# Side-chain swaps in a minibinder for a Sphaerisporangium melleum protein

The starting design was a helical, 69-residue minibinder. Its target was a Gfo/Idh/MocA-like oxidoreductase C-terminal domain-containing protein from Sphaerisporangium melleum, possibly just one domain of it.

Target sequence: MCWTVSRPTGTLPAIADVAGLLSRSGDFTVQELDIAEGPLGYEQEAVVFFEMANDGFFLFQSPGSYIGESPILRSLSLAGCSWNVTWTGSLYASHFSYAETGGIVFTWKGFAGHHAPKPQILEPALTEVEAVYQECQASSIPFDLAAMMAAVDLMSGQGFPLNWAEGARPALIISDPLPRSA

Starting binder: TIARLENRIIVILEIYARSGSGSFSEIIDYVEQEIEDLEEEDDNPEGVEILKSVLERLEELYEKFEEEQ

Backbone model:
Amino acid sequence: MCWTVSRPTGTLPAIADVAGLLSRSGDFTVQELDIAEGPLGYEQEAVVFFEMANDGFFLFQSPGSYIGESPILRSLSLAGCSWNVTWTGSLYASHFSYAETGGIVFTWKGFAGHHAPKPQILEPALTEVEAVYQECQASSIPFDLAAMMAAVDLMSGQGFPLNWAEGARPALIISDPLPRSA
Amino acid sequence: TIARLENRIIVILEIYARSGSGSFSEIIDYVEQEIEDLEEEDDNPEGVEILKSVLERLEELYEKFEEEQ
């Protein structure tokens, strides 16, 4: 599962412009899809849920993590900022990425991660989780993931909506997605 | 603050269950097991309270999901 938020400064792109960043040909369709009604997408398709707002947008995939790949995240940040939270393989294998103006500023792999220092800008979102969870672990409950989603909300002003998964949502159907990195 | 953390955990777990990446029954079992482990350790009463609230909500969402089937 993969959640990407974009906050461009200036003119908000149209959905066709966003699809152009996600597709080799720029070809796409839009459908209302329920995430509970599978399968979502075919072998060569990308299915990307989207929500457009006045000051930005977000993208969501399940299954898949295509919208969290570094080239995509950098492209979505060219006019401002972008954030990504990715769940790879389990609720406990998550990572957070932040990009500005075409560059990845940092990544964070959660409380058990030690690859890079925790950025100071994350402290307000993480303090709430740490005060309650006390490094209990990422083995059964997705506290790291909840903290990453809180960080996106605090930094961007875009939270993941409650009850989002309880109905059909608009999705891009991209028949010619960009090649995945190896 | 505590309510916001509960809501984020619930959103994540509902998406995971509804997308077919897991199931409501598996996720409920995981939350029940974590509650039992924390109660046995007896060093995180706030964590236990949060997870019990999460569990109650997940059971409601599970019933709702089954009615939709």
């Amino acid at each position: 599962m993969c959640w990407t938020v974009s906050r461009p400064t200036g003119t908000l792109p149209a959905i066709a412009d966003v699809a152009g960043l996600l597709s080799r040909s720029g070809d796409f369709t839009v459908q209302e899809l329920d995430i509970a009604e599978g399968p979502l997408g075919y072998e060569q398709e990308a299915v990307v849920f989207f929500e457009m707002a006045n000051d930005g947008f977000f993208l969501f995939q399940s299954p898949g993590s295509y919208i969290g790949e570094s080239p995509i995240l950098r492209s979505l940040s060219l006019a401002g900022c972008s954030w990504n939270v990715t769940w790879t393989g389990s609720l406990y294998a998550s990572h957070f990425s932040y990009a500005e103006t075409g560059g990845i500023v940092f990544t964070w792999k959660g409380f058990a991660g030690h690859h890079a220092p925790k950025p100071q800008i994350l402290e307000p979102a993480l303090t709430e989780v740490e005060a309650v969870y006390q490094e209990c672990q990422a083995s059964s409950i997705p506290f790291d993931l909840a903290a990453m989603m809180a960080a996106v909300d605090l930094m961007s002003g875009q939270g993941f909506p409650l009850n989002w998964a309880e109905g059909a949502r608009p999705a891009l159907i991209i028949s010619d997605p960009l090649p995945r990195s190896a | 603050t505590i309510a916001r953390l509960e809501n984020r955990i619930i959103v994540i777990l509902e998406i995971y269950a509804r997308s077919g990446s897991g199931s409501f029954s598996e996720i409920i079992d995981y939350v029940e097991q974590e509650i039992e482990d924390l109660e046995e350790e007896d060093d995180n009463p706030e964590g236990v309270e949060i997870l019990k609230s999460v569990l109650e909500r997940l059971e409601e969402l599970y019933e709702k999901f089954e009615e939709e089937q």

All structures and outcomes here are computed predictions, and none has been checked by experiment.

Helix 1 of the binder made most of the contacts. Its I9, V11, I12 and I15 lay against a nonpolar target surface that included F60, P142, F143, M149 and F160, while its R8 formed a salt bridge with target D153. Helix 2 reached the target loop at S140 and I141, and K64 in helix 3 paired with target E166.

Each variant was compared with the parent sequence, meaning the best design up to that point. Swaps always refer to binder residues.

## Y16Q

Y16Q was predicted to benefit binding relative to the parent sequence. In helix 1, the tyrosine had rested against target M1 and L91. Glutamine kept both contacts and added hydrogen bonds to target W87 and the backbone of G89, suggesting that a flexible amide suited this spot better than a ring. The swap was carried forward.

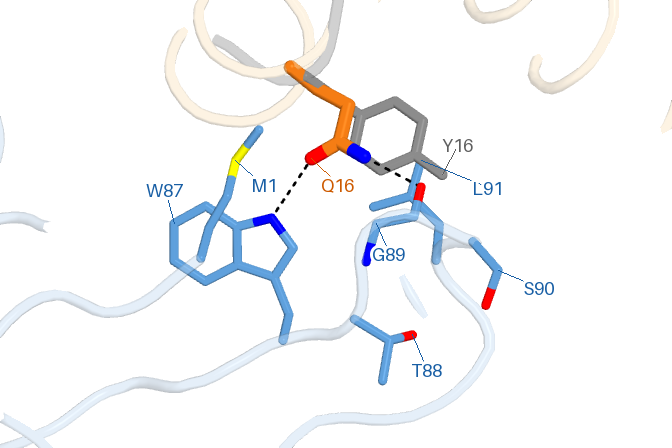
Y16Q beside target M1, W87, G89 and L91, with the old side chain in gray, the new one in orange and target residues in blue. In every panel, a dashed line is a polar contact in that particular model; only those that persist from model to model count as bonds in the text.

## I15L

The I15L variant lost predicted affinity and was dropped. Isoleucine, also in helix 1, sat against target M1, F60 and F160. Leucine kept these and reached W164, but binder R8 lost its salt bridge to target E128. The two side chains differ only in branching, so shape may have mattered more than added contact.

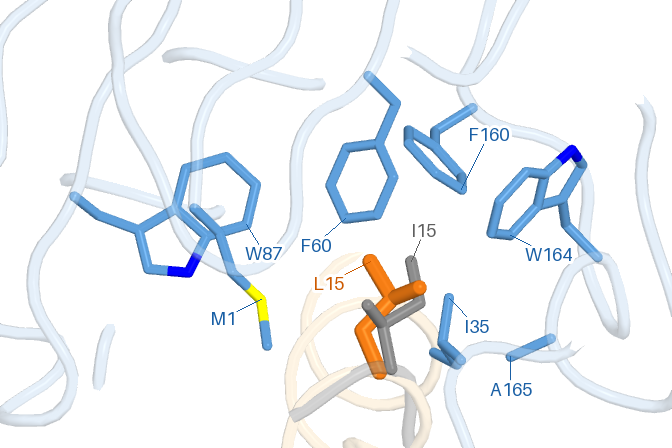
I15L among target M1, F60, F160 and W164.

## T1M

For T1M, the computed call was weaker binding, and the parent sequence stayed. The N-terminal threonine had only grazed target E128. Methionine leaned on it more fully, while binder I9 and I12 lost contact with target P142 and W87, respectively. These small changes did not clearly explain the result.

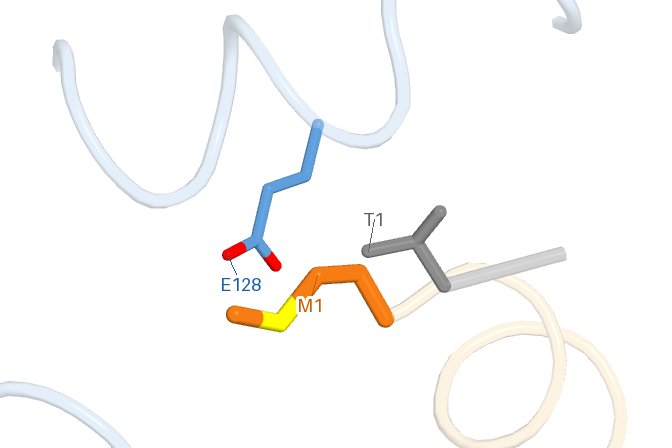
T1M next to target E128.

## R8Y/I10V

With R8Y/I10V, the modelled interface bound better, and both swaps were kept. R8 had formed salt bridges with target E128 and D153. Tyrosine gave these up but stayed against target A146, M149 and A150, and hydrogen-bonded to D153 and the F160 backbone. A ring with a polar tip plausibly suited this nonpolar patch with polar edges.

Position 10 made no steady contact before or after, but neither swap was tried alone. The binder also shifted, bringing its R4 onto target D153 and L154 and costing Q16 its hydrogen bonds.

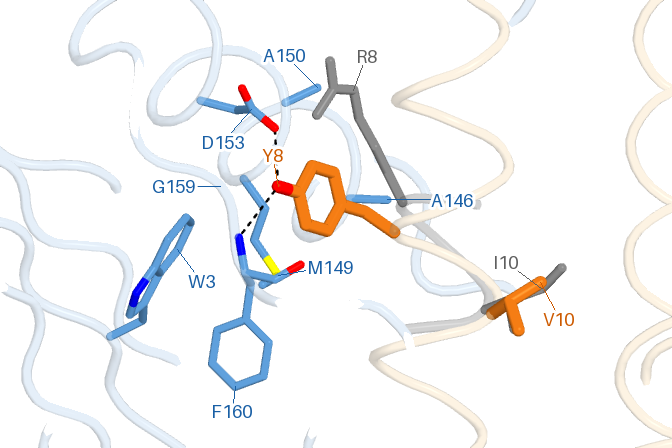
R8Y/I10V with target A146, M149, A150, D153 and F160.

## E14V/Y30Q

E14V/Y30Q was predicted to be detrimental to binding and was set aside. E14, in helix 1, had touched target A165 and E166 despite sharing the latter's negative charge, whereas valine touched L162 instead. In helix 2, glutamine lost the tyrosine's contact with target S140. Any relief of charge repulsion apparently failed to offset the other changes.

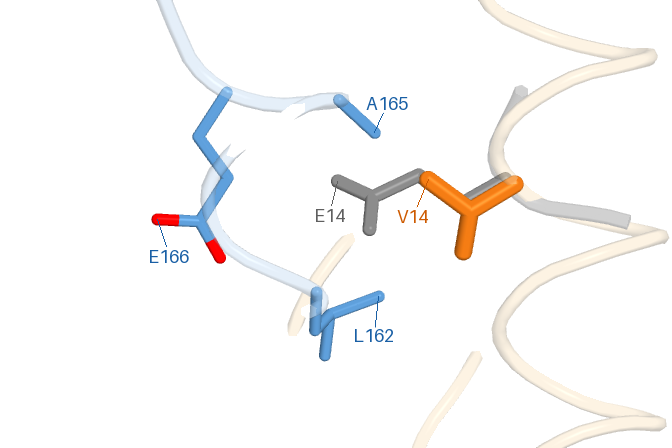
E14V near target L162, A165 and E166.

## L61V/K64I

The L61V/K64I variant lost a great deal of predicted affinity and was discarded. Both positions lay in helix 3, and residue 61 only brushed the target in either form. K64 had made a salt bridge with target E166, which isoleucine could not replace. That loss was a plausible cause, though the swaps were not separated.

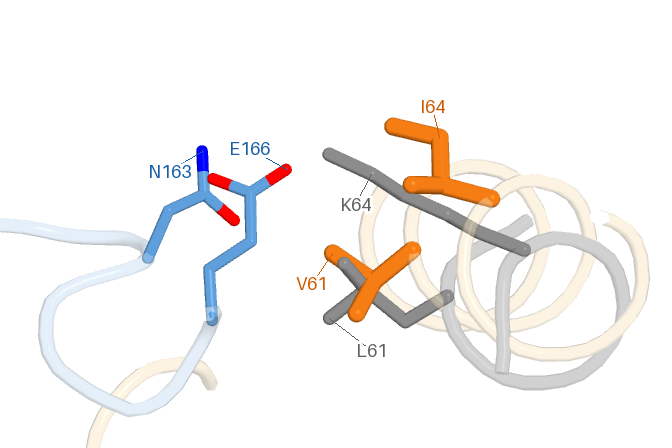
L61V/K64I near target N163 and E166.

## R4E/V31Y

The computed call for R4E/V31Y was weakened binding, so neither swap was kept. R4, early in helix 1, had lain across target A150 and L154 and paired with D153. Glutamate, carrying the same charge as D153, merely skimmed A150. In helix 2, tyrosine traded the valine's contact with target I141 for a hydrogen bond to the S140 backbone. Either change could have hurt.

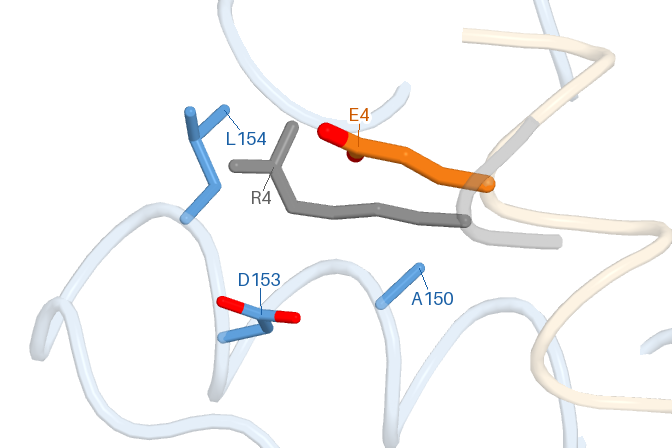
R4E facing target A150, D153 and L154.

## R4V/R57H

For R4V/R57H, the interface was predicted to bind far worse, and the parent sequence stood. Valine retained target A150 but lost L154 and the D153 salt bridge. In helix 3, histidine gave up only a faint contact with target L162. Both variants at position 4 thus pointed to a long, positive side chain being useful, although each included a second swap.

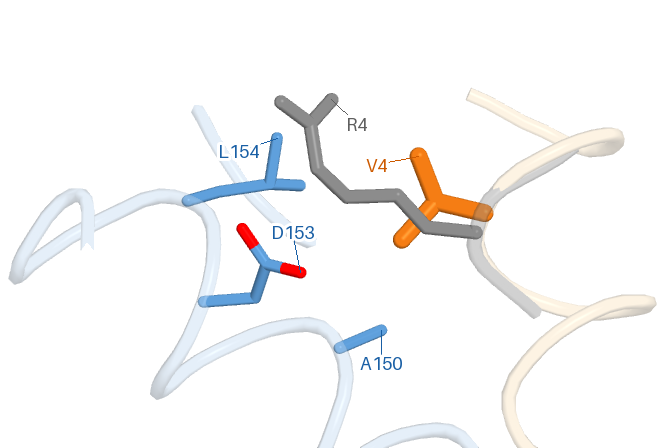
R4V facing target A150, D153 and L154.

## E14K/Q16R

E14K/Q16R was expected to be strongly detrimental to binding and was not retained. Lysine replaced the like-charge encounter with a salt bridge to target E166, but binder R18 lost its contacts with target A165 and E166. Arginine at 16 kept target W87 and lost L91. An attractive new charge pair did not ensure a better prediction overall.

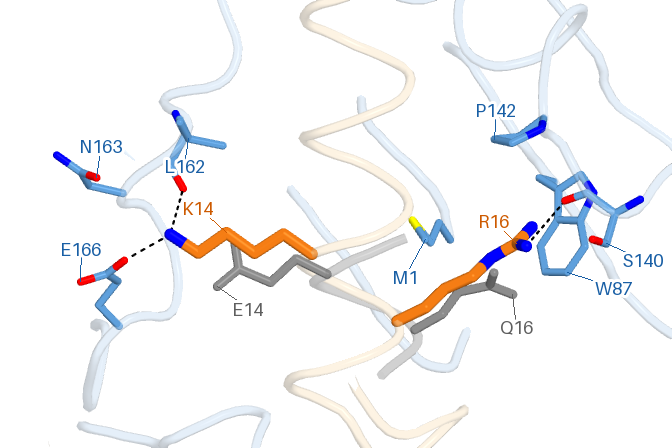
E14K/Q16R with target W87, L162 and E166.

## I15L with Y8 and V10 in place

The I15L variant of the updated parent sequence also lost predicted affinity and was dropped. Leucine again added target W164 to M1, F60 and F160. This time binder E14 came away from target A165 and E166, and V31 from I141. The same result in two backgrounds supported a preference for isoleucine's shape.

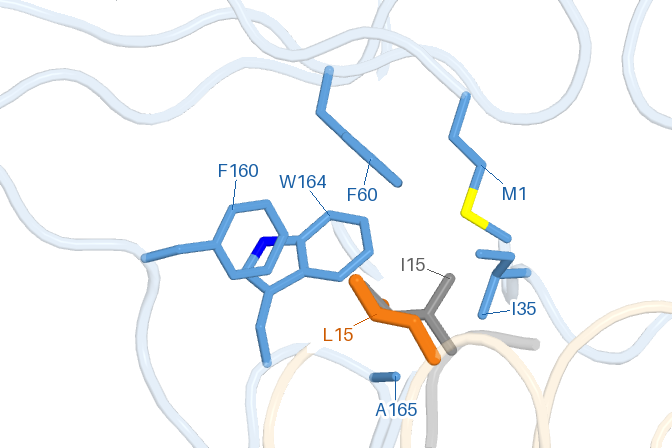
I15L with target M1, F60, F160 and W164.

## L5Y/Q16W

For L5Y/Q16W, the modelled call was weaker binding, leaving the parent sequence unchanged. L5, in helix 1, had nestled among target V129, F143, A146 and A147. Tyrosine left V129, reached V132 and C136, and hydrogen-bonded to the F143 backbone. Tryptophan at 16 kept target L91 but lost W87. The extra bulk may have disturbed the helix's seating, since binder I2, I9 and I12 also lost contacts.

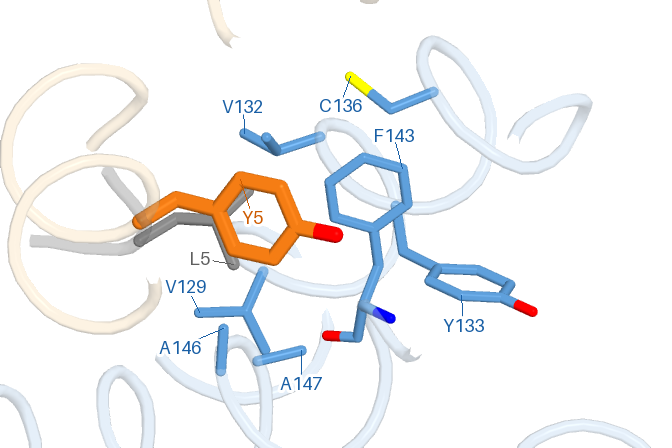
L5Y among target V129, V132, C136, F143, A146 and A147.

## G47I

With G47I, the interface was predicted to bind about the same, and the swap was not adopted. Glycine, in helix 3, had scarcely reached target V132 and C136. Isoleucine settled against C136, I141 and F143, but binder I9 and L13 lost target I141 and P142, respectively. Gains and losses may have cancelled.

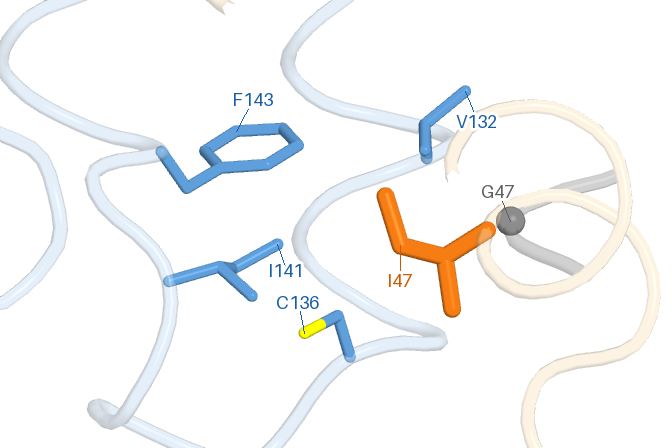
G47I beside target V132, C136, I141 and F143.

## E14H/I15V

E14H/I15V was predicted to harm binding and was left behind. Histidine preserved the contacts with target A165 and E166 without the negative charge. The shorter valine held target M1 and F60 but no longer reached F160. This fitted a close-fitting site at position 15, though the histidine may have contributed.

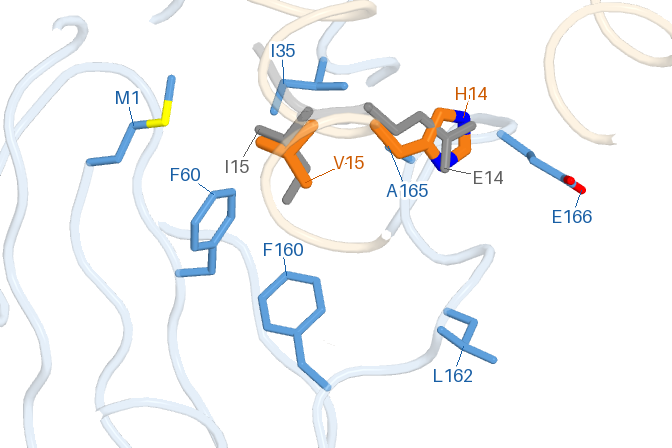
E14H/I15V with target M1, F60, F160, A165 and E166.

## Y8W

The Y8W variant lost predicted affinity by a wide margin, so tyrosine stayed. Tryptophan kept the nonpolar contacts and a hydrogen bond to target D153, and added W3 and G159. However, it lost the hydrogen bond to the F160 backbone. Tyrosine's size and hydroxyl placement probably fitted better than the broader indole ring.

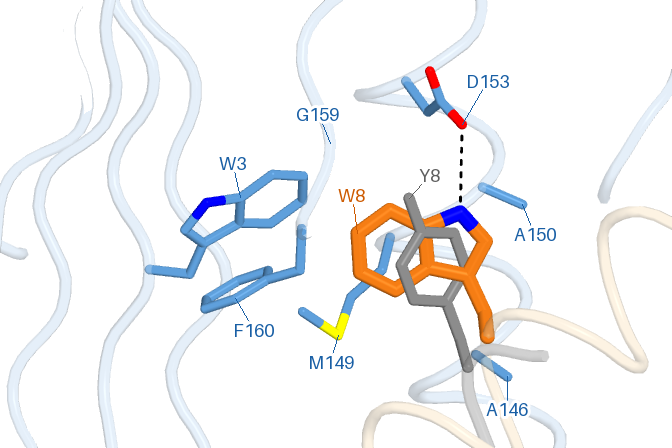
Y8W surrounded by target W3, M149, D153, G159 and F160.

## T1M/G47Y

The computed call for T1M/G47Y was improved binding, and the pair was carried forward. Threonine had touched target E128 and L154. Methionine now lay among target A125, V129, A150 and L154, a nonpolar setting suited to its flexible chain. Tyrosine at 47 covered target V132 and F143, where glycine had offered almost nothing.

T1M alone had fared worse before the binder shifted, when it met only target E128. Its value may therefore have depended on context, or G47Y may have supplied the gain.

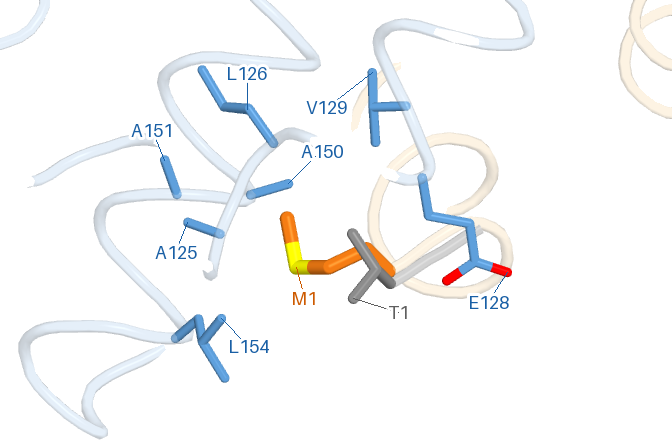
T1M among target A125, V129, A150 and L154.

## S19H

For S19H, the modelled interface bound worse, and serine was retained. Serine, late in helix 1, had touched only target I35. Histidine added target L40, S62 and P63, with hydrogen bonds to the I35 and S62 backbones. These richer contacts did not explain the poorer prediction.

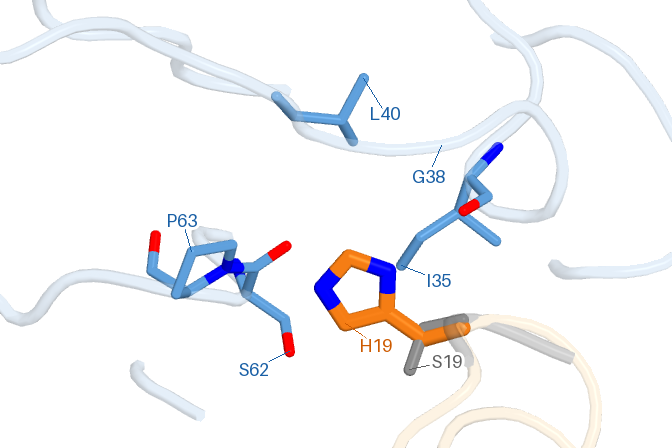
S19H near target I35, L40, S62 and P63.

## The resulting design and what the target favors

The best design combined T1M, R8Y, I10V, Y16Q and G47Y. It was predicted to bind far better than the starting design, with a confidently modelled interface.

Final binder: MIARLENYIVVILEIQARSGSGSFSEIIDYVEQEIEDLEEEDDNPEYVEILKSVLERLEELYEKFEEEQ

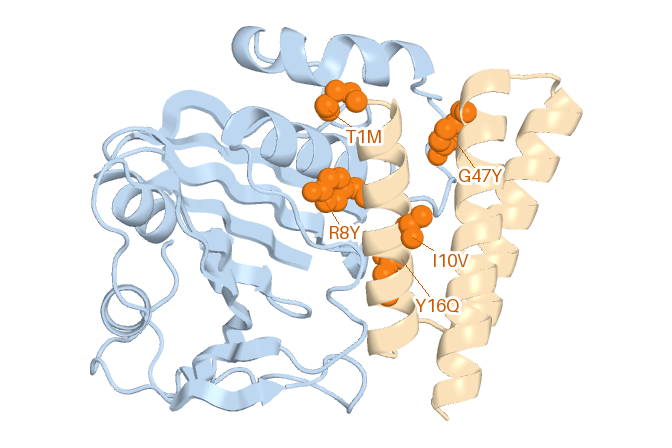
The final complex, with the target in pale blue, the binder in pale orange and side chains that differ from the start as orange spheres.

The predictions favored a nonpolar face on helix 1, with binder L5, V11, I12 and I15 covering the target from F143 and A146 across to F60, F160 and L162. The clearest single-swap preferences were tyrosine over tryptophan at 8, isoleucine over leucine at 15, glutamine over tyrosine at 16 and serine over histidine at 19.

Paired swaps gave less certain support for keeping binder R4 against target D153 and binder K64 against target E166. They also supported binder M1 and Y47 together, covering the nonpolar surface around target V129, V132 and F143.

The models argued against removing those salt bridges or adding bulk at binder positions 5, 8, 16 and 19. No variant replacing binder E14 improved the prediction, despite its like-charged neighbor, though each carried another swap. Overall, they favored a close fit along the whole helix over extra contacts at any one residue.